# Mutational analysis of an antibody Fv designed against a NUDIX hydrolase

Target, a NUDIX hydrolase from Planctomycetota (possibly a single domain): MSAFSGMIYQAAAIAVRNGKVCVVRSSSGKRWVIPKGCLESGKSLGDIALQEAWEEAGLVGILNPEPVGSYLYDKWENTCHVTVYLMEVTEVAEEYPESMLRERLWLEPNRALARINDRGLRAVLRKALKEDRIHIEA

Starting Fv, with heavy (HC) and light (LC) chains each numbered sequentially: VH: QVQLQESGPGLVKPSETLSLTCAVSGYSISSKDLWGWIRQPPGKGLEWIGSIHHSGKTFYNPSLKSRVTISVDTSKNQFSLKLSSVTAADTAVYYCAGIQPYYEAVFNWGQGTLVTVSS VL: QSVLTQPPSVSAAPGQKVTISCSGSSSKLENSFFSWYQQLPGTAPKLLIYDRGKRASGIPDRFSGSKSGTSATLGITGLQTGDEADYYCGTLINGANLVFGGGTKLEIK

Co-folded model of the target and the binder:
């Protein structure tokens, strides 16, 4: 049976380096998003967040095991539940699987909020800022 | 359990092309890991040859890049190595490998297959 | 010049402890994670340690790993004769380029 139970589980990373947040173009090219992907058999949500940060944005780093939060969005007949982690980026690659497919930008957190269209994702990023989990470089 | 199995000729003549296939079982090659080839000459250390993502994106050891082709066949859940213009220096045990680049580590190793380059 | 340098061999008695070093030659390794592999005679390598010292599944806690700057250390306590093997460190450079140290032979005497 398909995901007719109504829920598809995903994980995403708010990737931070030097007080800035990494955003990428969505696969359609129409939106600014953060790296995210679907839960896979044999992997934790944290593994998925790290995997997608590398695959979509070329980022390696340390994931805070406590998620910042989550949000829902609807896609066709399914609801997607996105668990969002904070990631401290330690390495940035120039060559990675989607380097030719997705534009990657580093933005001050308030500018990232302005660029992100998804209301649920914005709320999670705002929560991270309110809880002082993203350090802005002095 | 992820299992990797190398296959291909164990003997290759000098100047010819070494060709190996890795069959992946217990895991989908399309699950976004990196799949690689690593070799070990008898009595010597490990040398990474190159890797491929299921999208077709390749990463090669610069010292071998001119002679290496790695490809993926997602429908067969396999990836392959071709190393052209071989010499005796290419005699080694060849391992296929599953790599999680975000952990900077090789999580899965094949059993290894000895390839001897000899006339 | 190797990117990762290991001593060629170390030795210790059963029940003792040993450390194996892995020295990186590039400042680019300052923020890298190091992995450790055990290769028993006649077998394929297997993962022991990854990330910042996390043990792979099934690896006993007498194996440990640590990092200081561009260098990493594998620790093995309670040495057993079955630990006699070659040990390799490894990492990725530029996101995907895999490199290994030259390997360290552990002799149990």
């Amino acid at each position: 049976m398909s995901a007719f139970s109504g829920m598809i589980y995903q994980a995403a990373a708010i990737a931070v380096r030097n007080g800035k947040v990494c955003v990428v173009r969505s696969s359609s090219g129409k939106r600014w998003v953060i790296p995210k992907g679907c839960l896979e058999s044999g992997k934790s949500l944290g593994d998925i967040a790290l995997q997608e940060a590398w695959e979509e944005a070329g980022l390696v780093g340390i994931l805070n095991p406590e998620p910042v939060g989550s949000y829902l969005y609807d896609k066709w007949e399914n609801t997607c539940h996105v668990t969002v982690y904070l990631m401290e980026v330690t390495e940035v690659a120039e060559e990675y699987p989607e380097s030719m497919l997705r534009e990657r930008l580093w933005l001050e957190p308030n500018r990232a909020l302005a660029r992100i269209n998804d209301r649920g994702l914005r709320a999670v990023l705002r929560k991270a800022l309110k809880e002082d989990r993203i350090h802005i470089e002095a | 359990q992820v299992q990797l199995q190398e296959s291909g000729p164990g003997l290759v003549k000098p100047s010819e092309t070494l060709s190996l296939t890795c069959a992946v079982s217990g895991y989908s090659i399309s699950s976004k890991d990196l799949w690689g080839w690593i070799r070990q000459p008898p009595g010597k250390g490990l040398e990474w040859i190159g890797s491929i993502h299921h999208s077709g994106k390749t990463f090669y050891n610069p010292s071998l890049k001119s002679r290496v082709t790695i490809s993926v066949d997602t429908s067969k859940n396999q990836f392959s190595l071709k190393l052209s213009s071989v010499t005796a220096a290419d005699t080694a045990v060849y391992y296929c490998a599953g790599i999680q680049p975000y952990y900077e580590a090789v999580f899965n190793w094949g059993q290894g297959t000895l390839v001897t380059v000899s006339s | 010049q190797s990117v990762l340098t290991q001593p060629p061999s170390v030795s210790a008695a059963p029940g003792q402890k040993v450390t194996i070093s892995c020295s990186g030659s590039s400042s680019k390794l300052e923020n890298s994670f190091f992995s450790w592999y055990q290769q028993l005679p006649g077998t394929a390598p297997k993962l022991l340690i990854y990330d910042r010292g996390k043990r792979a599944s099934g690896i006993p806690d007498r194996f440990s790993g640590s990092k200081s700057g561009t260098s990493a250390t594998l620790g093995i306590t309670g040495l057993q004769t079955g630990d006699e093997a070659d040990y390799y460190c490894g990492t990725l450079i530029n996101g995907a380029n895999l490199v290994f140290g030259g390997g360290t032979k552990l002799e149990i005497k």

All structures and binding effects described here were computed, not measured.

(1) Bearing HC S31N and LC F33I, the binder was predicted to bind far less strongly than the starting design. HC N31 kept the backbone hydrogen bond to target K43. However, LC F33 in CDR-L1 had lain against target V60, G61 and I62, whereas isoleucine only grazed G61, making the lost aromatic packing the likelier cause.

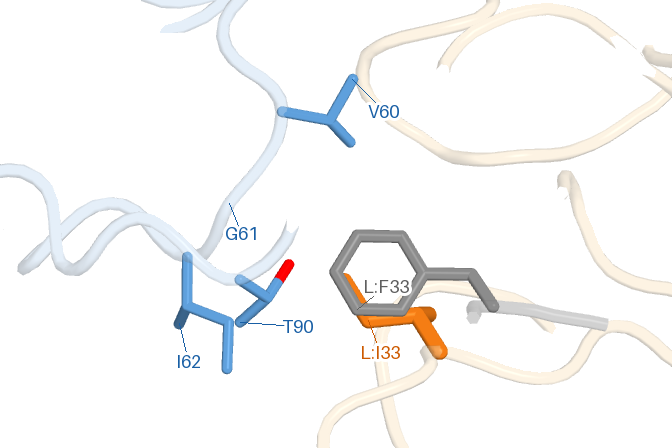
LC F33I beside target V60, G61, I62 and T90, with the old side chain gray, the new one orange and target residues blue. Throughout, dashed lines are the polar contacts of just the one model drawn; only those that persist from model to model count as bonds in the text.

(2) The HC L34A/Y103F mutant greatly reduced predicted binding relative to the running best, still the starting design. HC L34 had contacted target W54, and HC Y103 had rested on target L50 while hydrogen-bonding to D47. The mutant could not be placed reliably, but a shortened hydrophobic side chain and a missing hydroxyl could each have contributed.

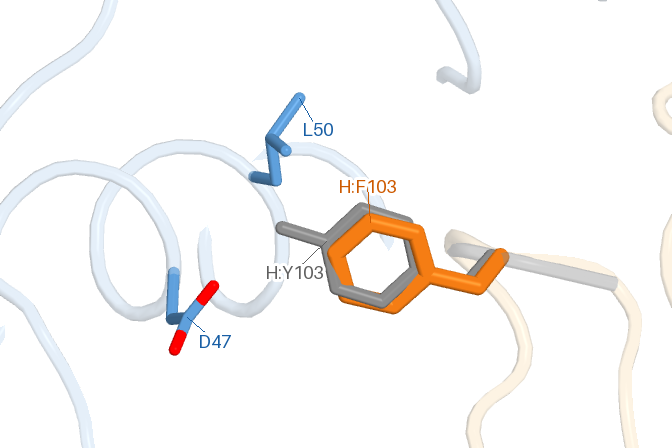
HC Y103F, overlaid on the earlier pose, with target D47 and L50.

(3) The predicted effect of HC E104H with LC K28D was improved target engagement, and this mutant became the running best. In CDR-H3, E104 had held a negative charge near target E91; histidine instead hydrogen-bonded to E91 and packed against it and V60. Relief of repulsion was a plausible explanation, since LC position 28 made no stable contact before or after, although neither mutation was tested alone. Elsewhere, HC K32 gained packing with target E52, HC Y102 replaced HC S31 as a hydrogen-bond partner of target K43, and LC S32 lost its hydrogen bond to target E91.

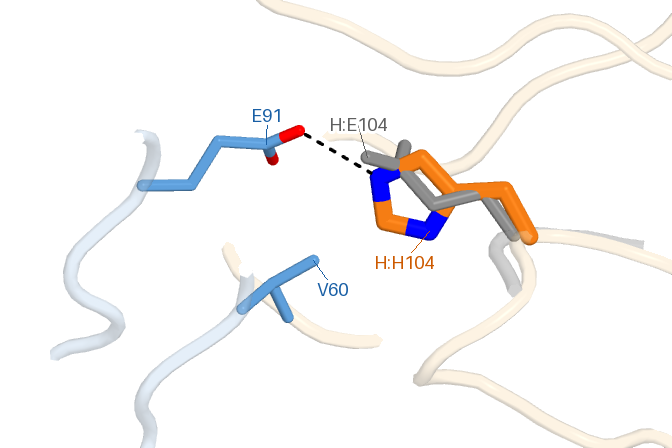
HC E104H with target V60 and E91.

(4) Carrying HC K57D, HC Y102N and LC F33D, the binder was expected to bind far more weakly than the running best. HC K57 had formed a salt bridge with target E95, HC Y102 had contacted target K43, L50 and Q51, and LC F33 had covered target V60 to I62. No dependable pose emerged. One aspartate might have repelled target E95 and the other mismatched a nonpolar patch, while asparagine lacked the tyrosine's reach.

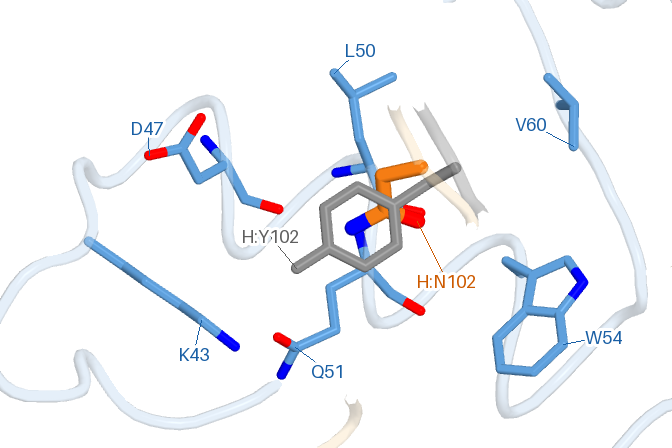
HC Y102N, overlaid on the earlier pose, with target K43, D47, L50, Q51, W54 and V60.

(5) What HC K32H/Y102V did to modelled binding was to lower it sharply from the running best. HC K32 in CDR-H1 had formed salt bridges with E52 and E55 on a target helix, which a shorter, mostly neutral histidine would struggle to maintain. Valine could not supply the HC Y102 side chain's hydrogen bonding. Both explanations remained inferences, because the mutant's placement was uncertain.

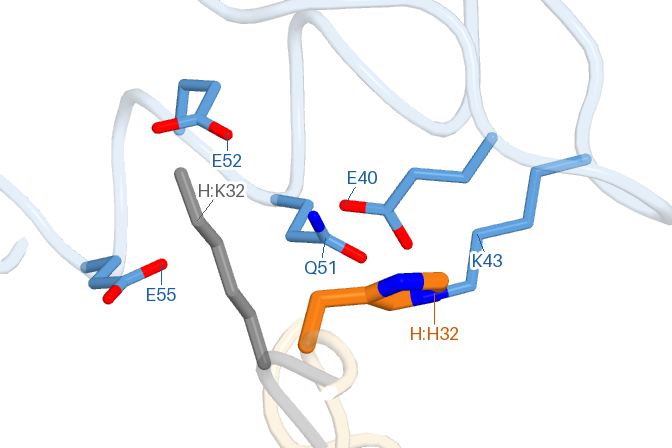
HC K32H, overlaid on the earlier pose, with target E40, K43, Q51, E52 and E55.

(6) With HC H54Y, HC A105S and LC L92F, computed engagement improved over the running best, and all three mutations were carried forward. Their own contacts did not explain this: HC position 54 lost a marginal contact with target E55, HC position 105 still had no steady partner, and LC position 92 still only brushed target E91. The effect may have been indirect. HC S31 regained its backbone bond to target K43, and HC H53 and Y102 gained packing against target E55 and W54, respectively. Meanwhile, HC Y102 lost its bond to target K43, and HC K32 and H104 lost their respective packing with target E52 and V60.

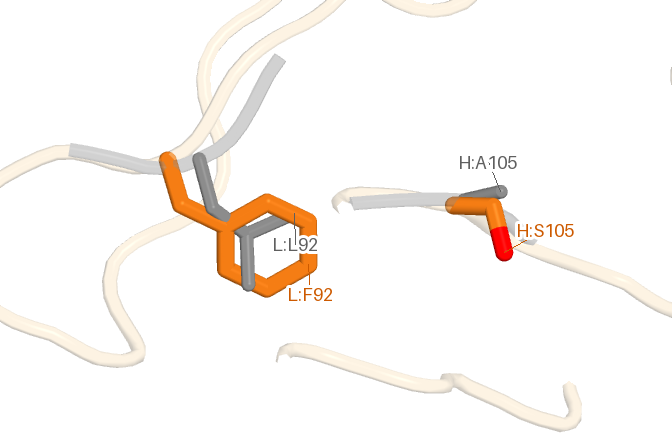
LC L92F and HC A105S, with no target residue near enough to be drawn.

(7) Bearing HC S31V and Y102E, the binder was predicted to bind much less strongly than the new running best. HC S31 had bonded through its backbone to target K43, while HC Y102 had lain across target L50, Q51 and W54 and hydrogen-bonded to Q51. No reliable complex was obtained. Glutamate plausibly suited this site poorly, replacing an aromatic ring with negative charge beside an already acidic helix.

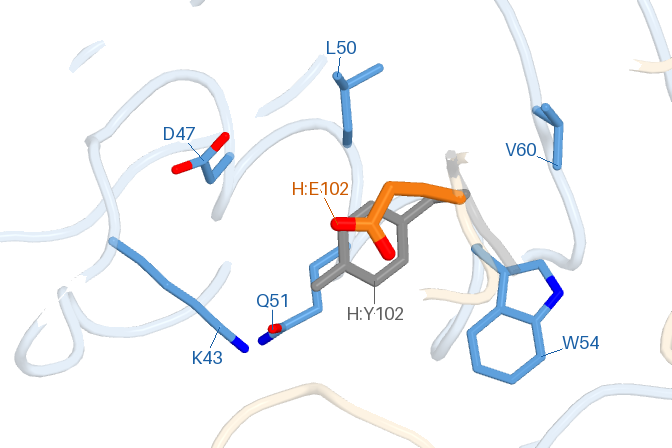
HC Y102E, overlaid on the earlier pose, with target K43, D47, L50, Q51, W54 and V60.

(8) Relative to the running best, the HC D33E/Y102F mutant greatly weakened predicted binding. Although both mutations were conservative, its binding mode was unresolved. The longer glutamate may have distorted the salt bridge from HC D33 to target K43, and phenylalanine lacked a hydroxyl to offer target Q51.

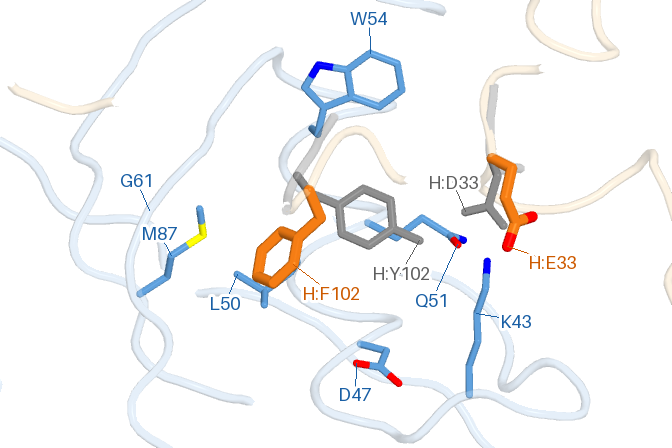
HC Y102F and D33E, overlaid on the earlier pose, with target residues including K43, L50, Q51 and W54.

(9) The computed effect of HC S31T, LC S32N and LC R52K was engagement far below that of the running best. HC T31 lost the backbone bond to target K43. LC N32 packed against target E91, which serine had only skimmed, and LC K52 retained contact with target I62. HC H53 stopped packing against target E55, while HC K32 gained packing with target E52. These modest shifts did not readily explain so large a decline.

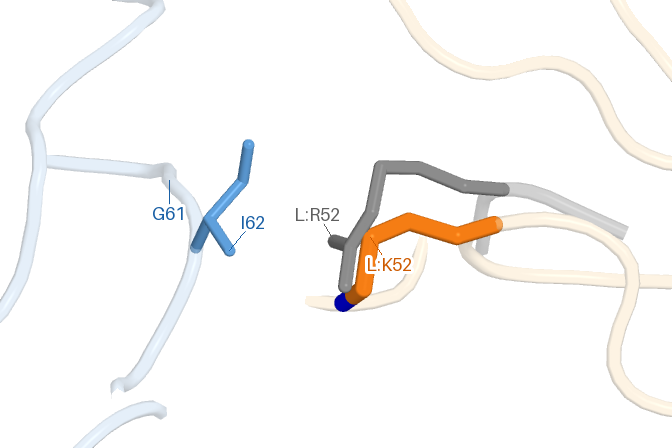
LC R52K with target G61 and I62.

(10) Carrying HC D33F, HC P101T and LC G95L, the binder was expected to bind far less tightly than the running best. It could not be positioned with confidence. Phenylalanine removed the charge that had paired with target K43, and threonine replaced a rigid proline resting against target W54. Leucine may also have crowded target W54, A93 and E95, which LC G95 had lightly touched.

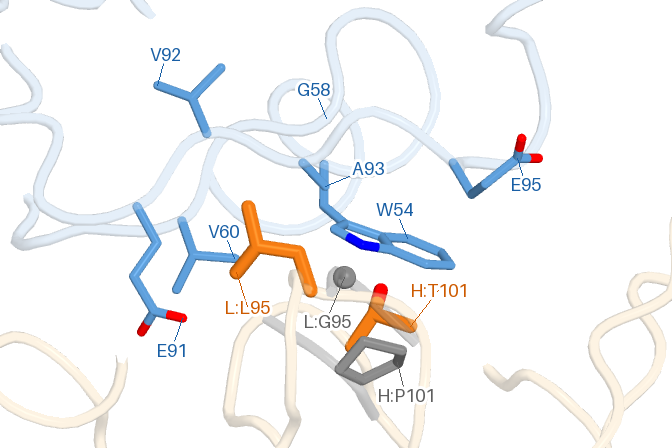
LC G95L and HC P101T, overlaid on the earlier pose, with target residues including W54, V60, A93 and E95.

(11) What HC D33S/K57P/Y103I did to predicted binding was to reduce it severely against the running best. The original residues had provided salt bridges to target K43 and E95 and a hydrogen bond to target D47, respectively. No trustworthy pose was found, but the new side chains, all uncharged and smaller, were unlikely to reproduce those links.

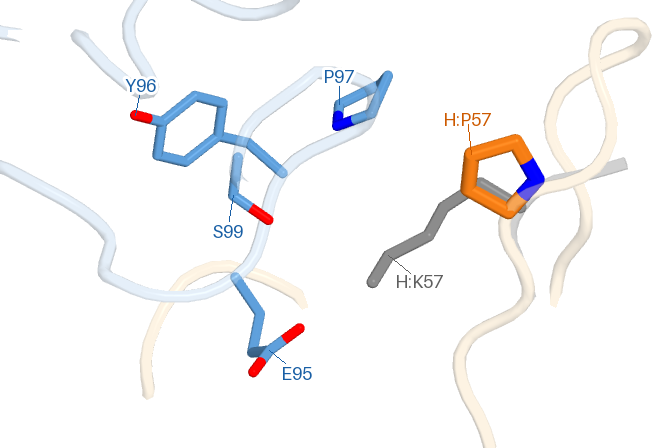
HC K57P, overlaid on the earlier pose, with target E95, Y96, P97 and S99.

(12) With HC S31P and P101V, modelled engagement was far poorer than for the running best, and the mutant's contacts could not be assigned. Proline restricts the backbone and lacks an amide hydrogen, so it may have disturbed the CDR-H1 conformation that bonded to target K43. Conversely, removing HC P101 may have loosened CDR-H3 where it met target W54.

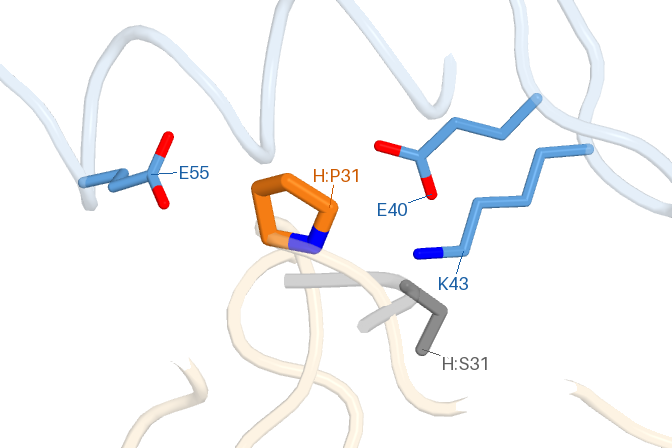
HC S31P, overlaid on the earlier pose, with target E40, K43 and E55.

(13) Bearing HC F59L and LC S32K, the binder was predicted to bind less strongly than the running best. LC K32 turned a faint contact with target E91 into a salt bridge. However, HC F59 in CDR-H2 had covered target loop residues E95, Y96 and P97, and leucine made no stable contact. The salt bridge from HC K57 to target E95 also disappeared, as did packing of HC H53 and Y102 against target E55 and W54. These losses apparently outweighed the new charge pair.

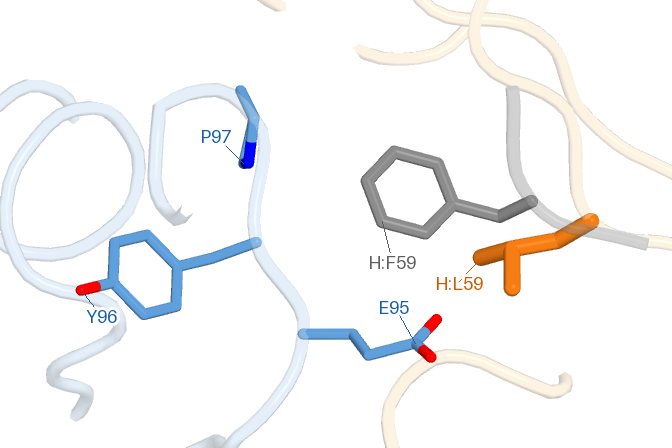
HC F59L with target E95, Y96 and P97.

(14) The mutant combining HC S31A, HC K57Y and LC G95Y greatly reduced computed binding relative to the running best and yielded no convincing pose. Alanine could in principle have kept the backbone bond to target K43. Likelier liabilities were the loss of the lysine that had paired with target E95 and the added bulk at LC position 95.

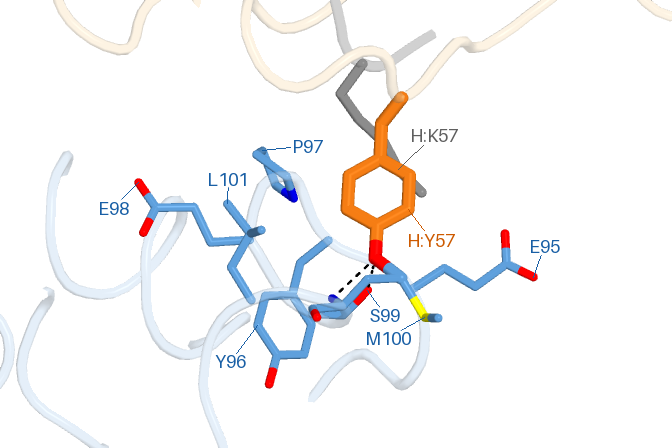
HC K57Y with target residues including E95, Y96, P97 and S99.

The best design overall was mutant 6, which carried HC H54Y, E104H and A105S with LC K28D and L92F and was predicted to bind far better than the starting Fv: VH: QVQLQESGPGLVKPSETLSLTCAVSGYSISSKDLWGWIRQPPGKGLEWIGSIHYSGKTFYNPSLKSRVTISVDTSKNQFSLKLSSVTAADTAVYYCAGIQPYYHSVFNWGQGTLVTVSS VL: QSVLTQPPSVSAAPGQKVTISCSGSSSDLENSFFSWYQQLPGTAPKLLIYDRGKRASGIPDRFSGSKSGTSATLGITGLQTGDEADYYCGTFINGANLVFGGGTKLEIK

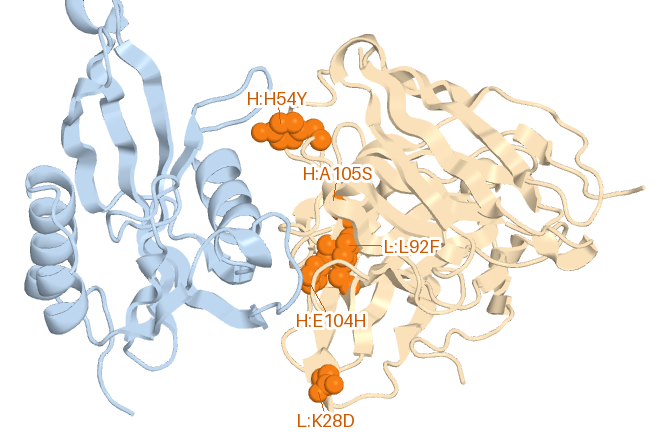
The final complex, with the target pale blue, the binder pale orange and side chains that differ from the start as orange spheres.

Because every mutant combined mutations, preferences at single positions were inferred. The predictions favored an interface carried mainly by the HC, with complementary charges: D33 against target K43, K32 against target E52, and K57 against target E95. Opposite target E91, they favored a hydrogen-bonding histidine over an acid at HC position 104. The target helix spanning D47 to E55 was best served by tyrosines at HC positions 102 and 103, nonpolar HC L34 and P101 against target W54, and HC H53 bonded to target E55.

The predictions also favored aromatic HC F59 over target E95 to P97 and serine at HC position 31, with LC N31 and R52 contacting target T90 and I62. LC F33 appeared worth keeping, although its early packing was not among the final model's contacts. Disfavored mutants removed salt bridges, trimmed aromatic rings or their hydroxyls, placed acids near acidic or nonpolar target surfaces, moved prolines into or out of contact loops, or enlarged LC G95.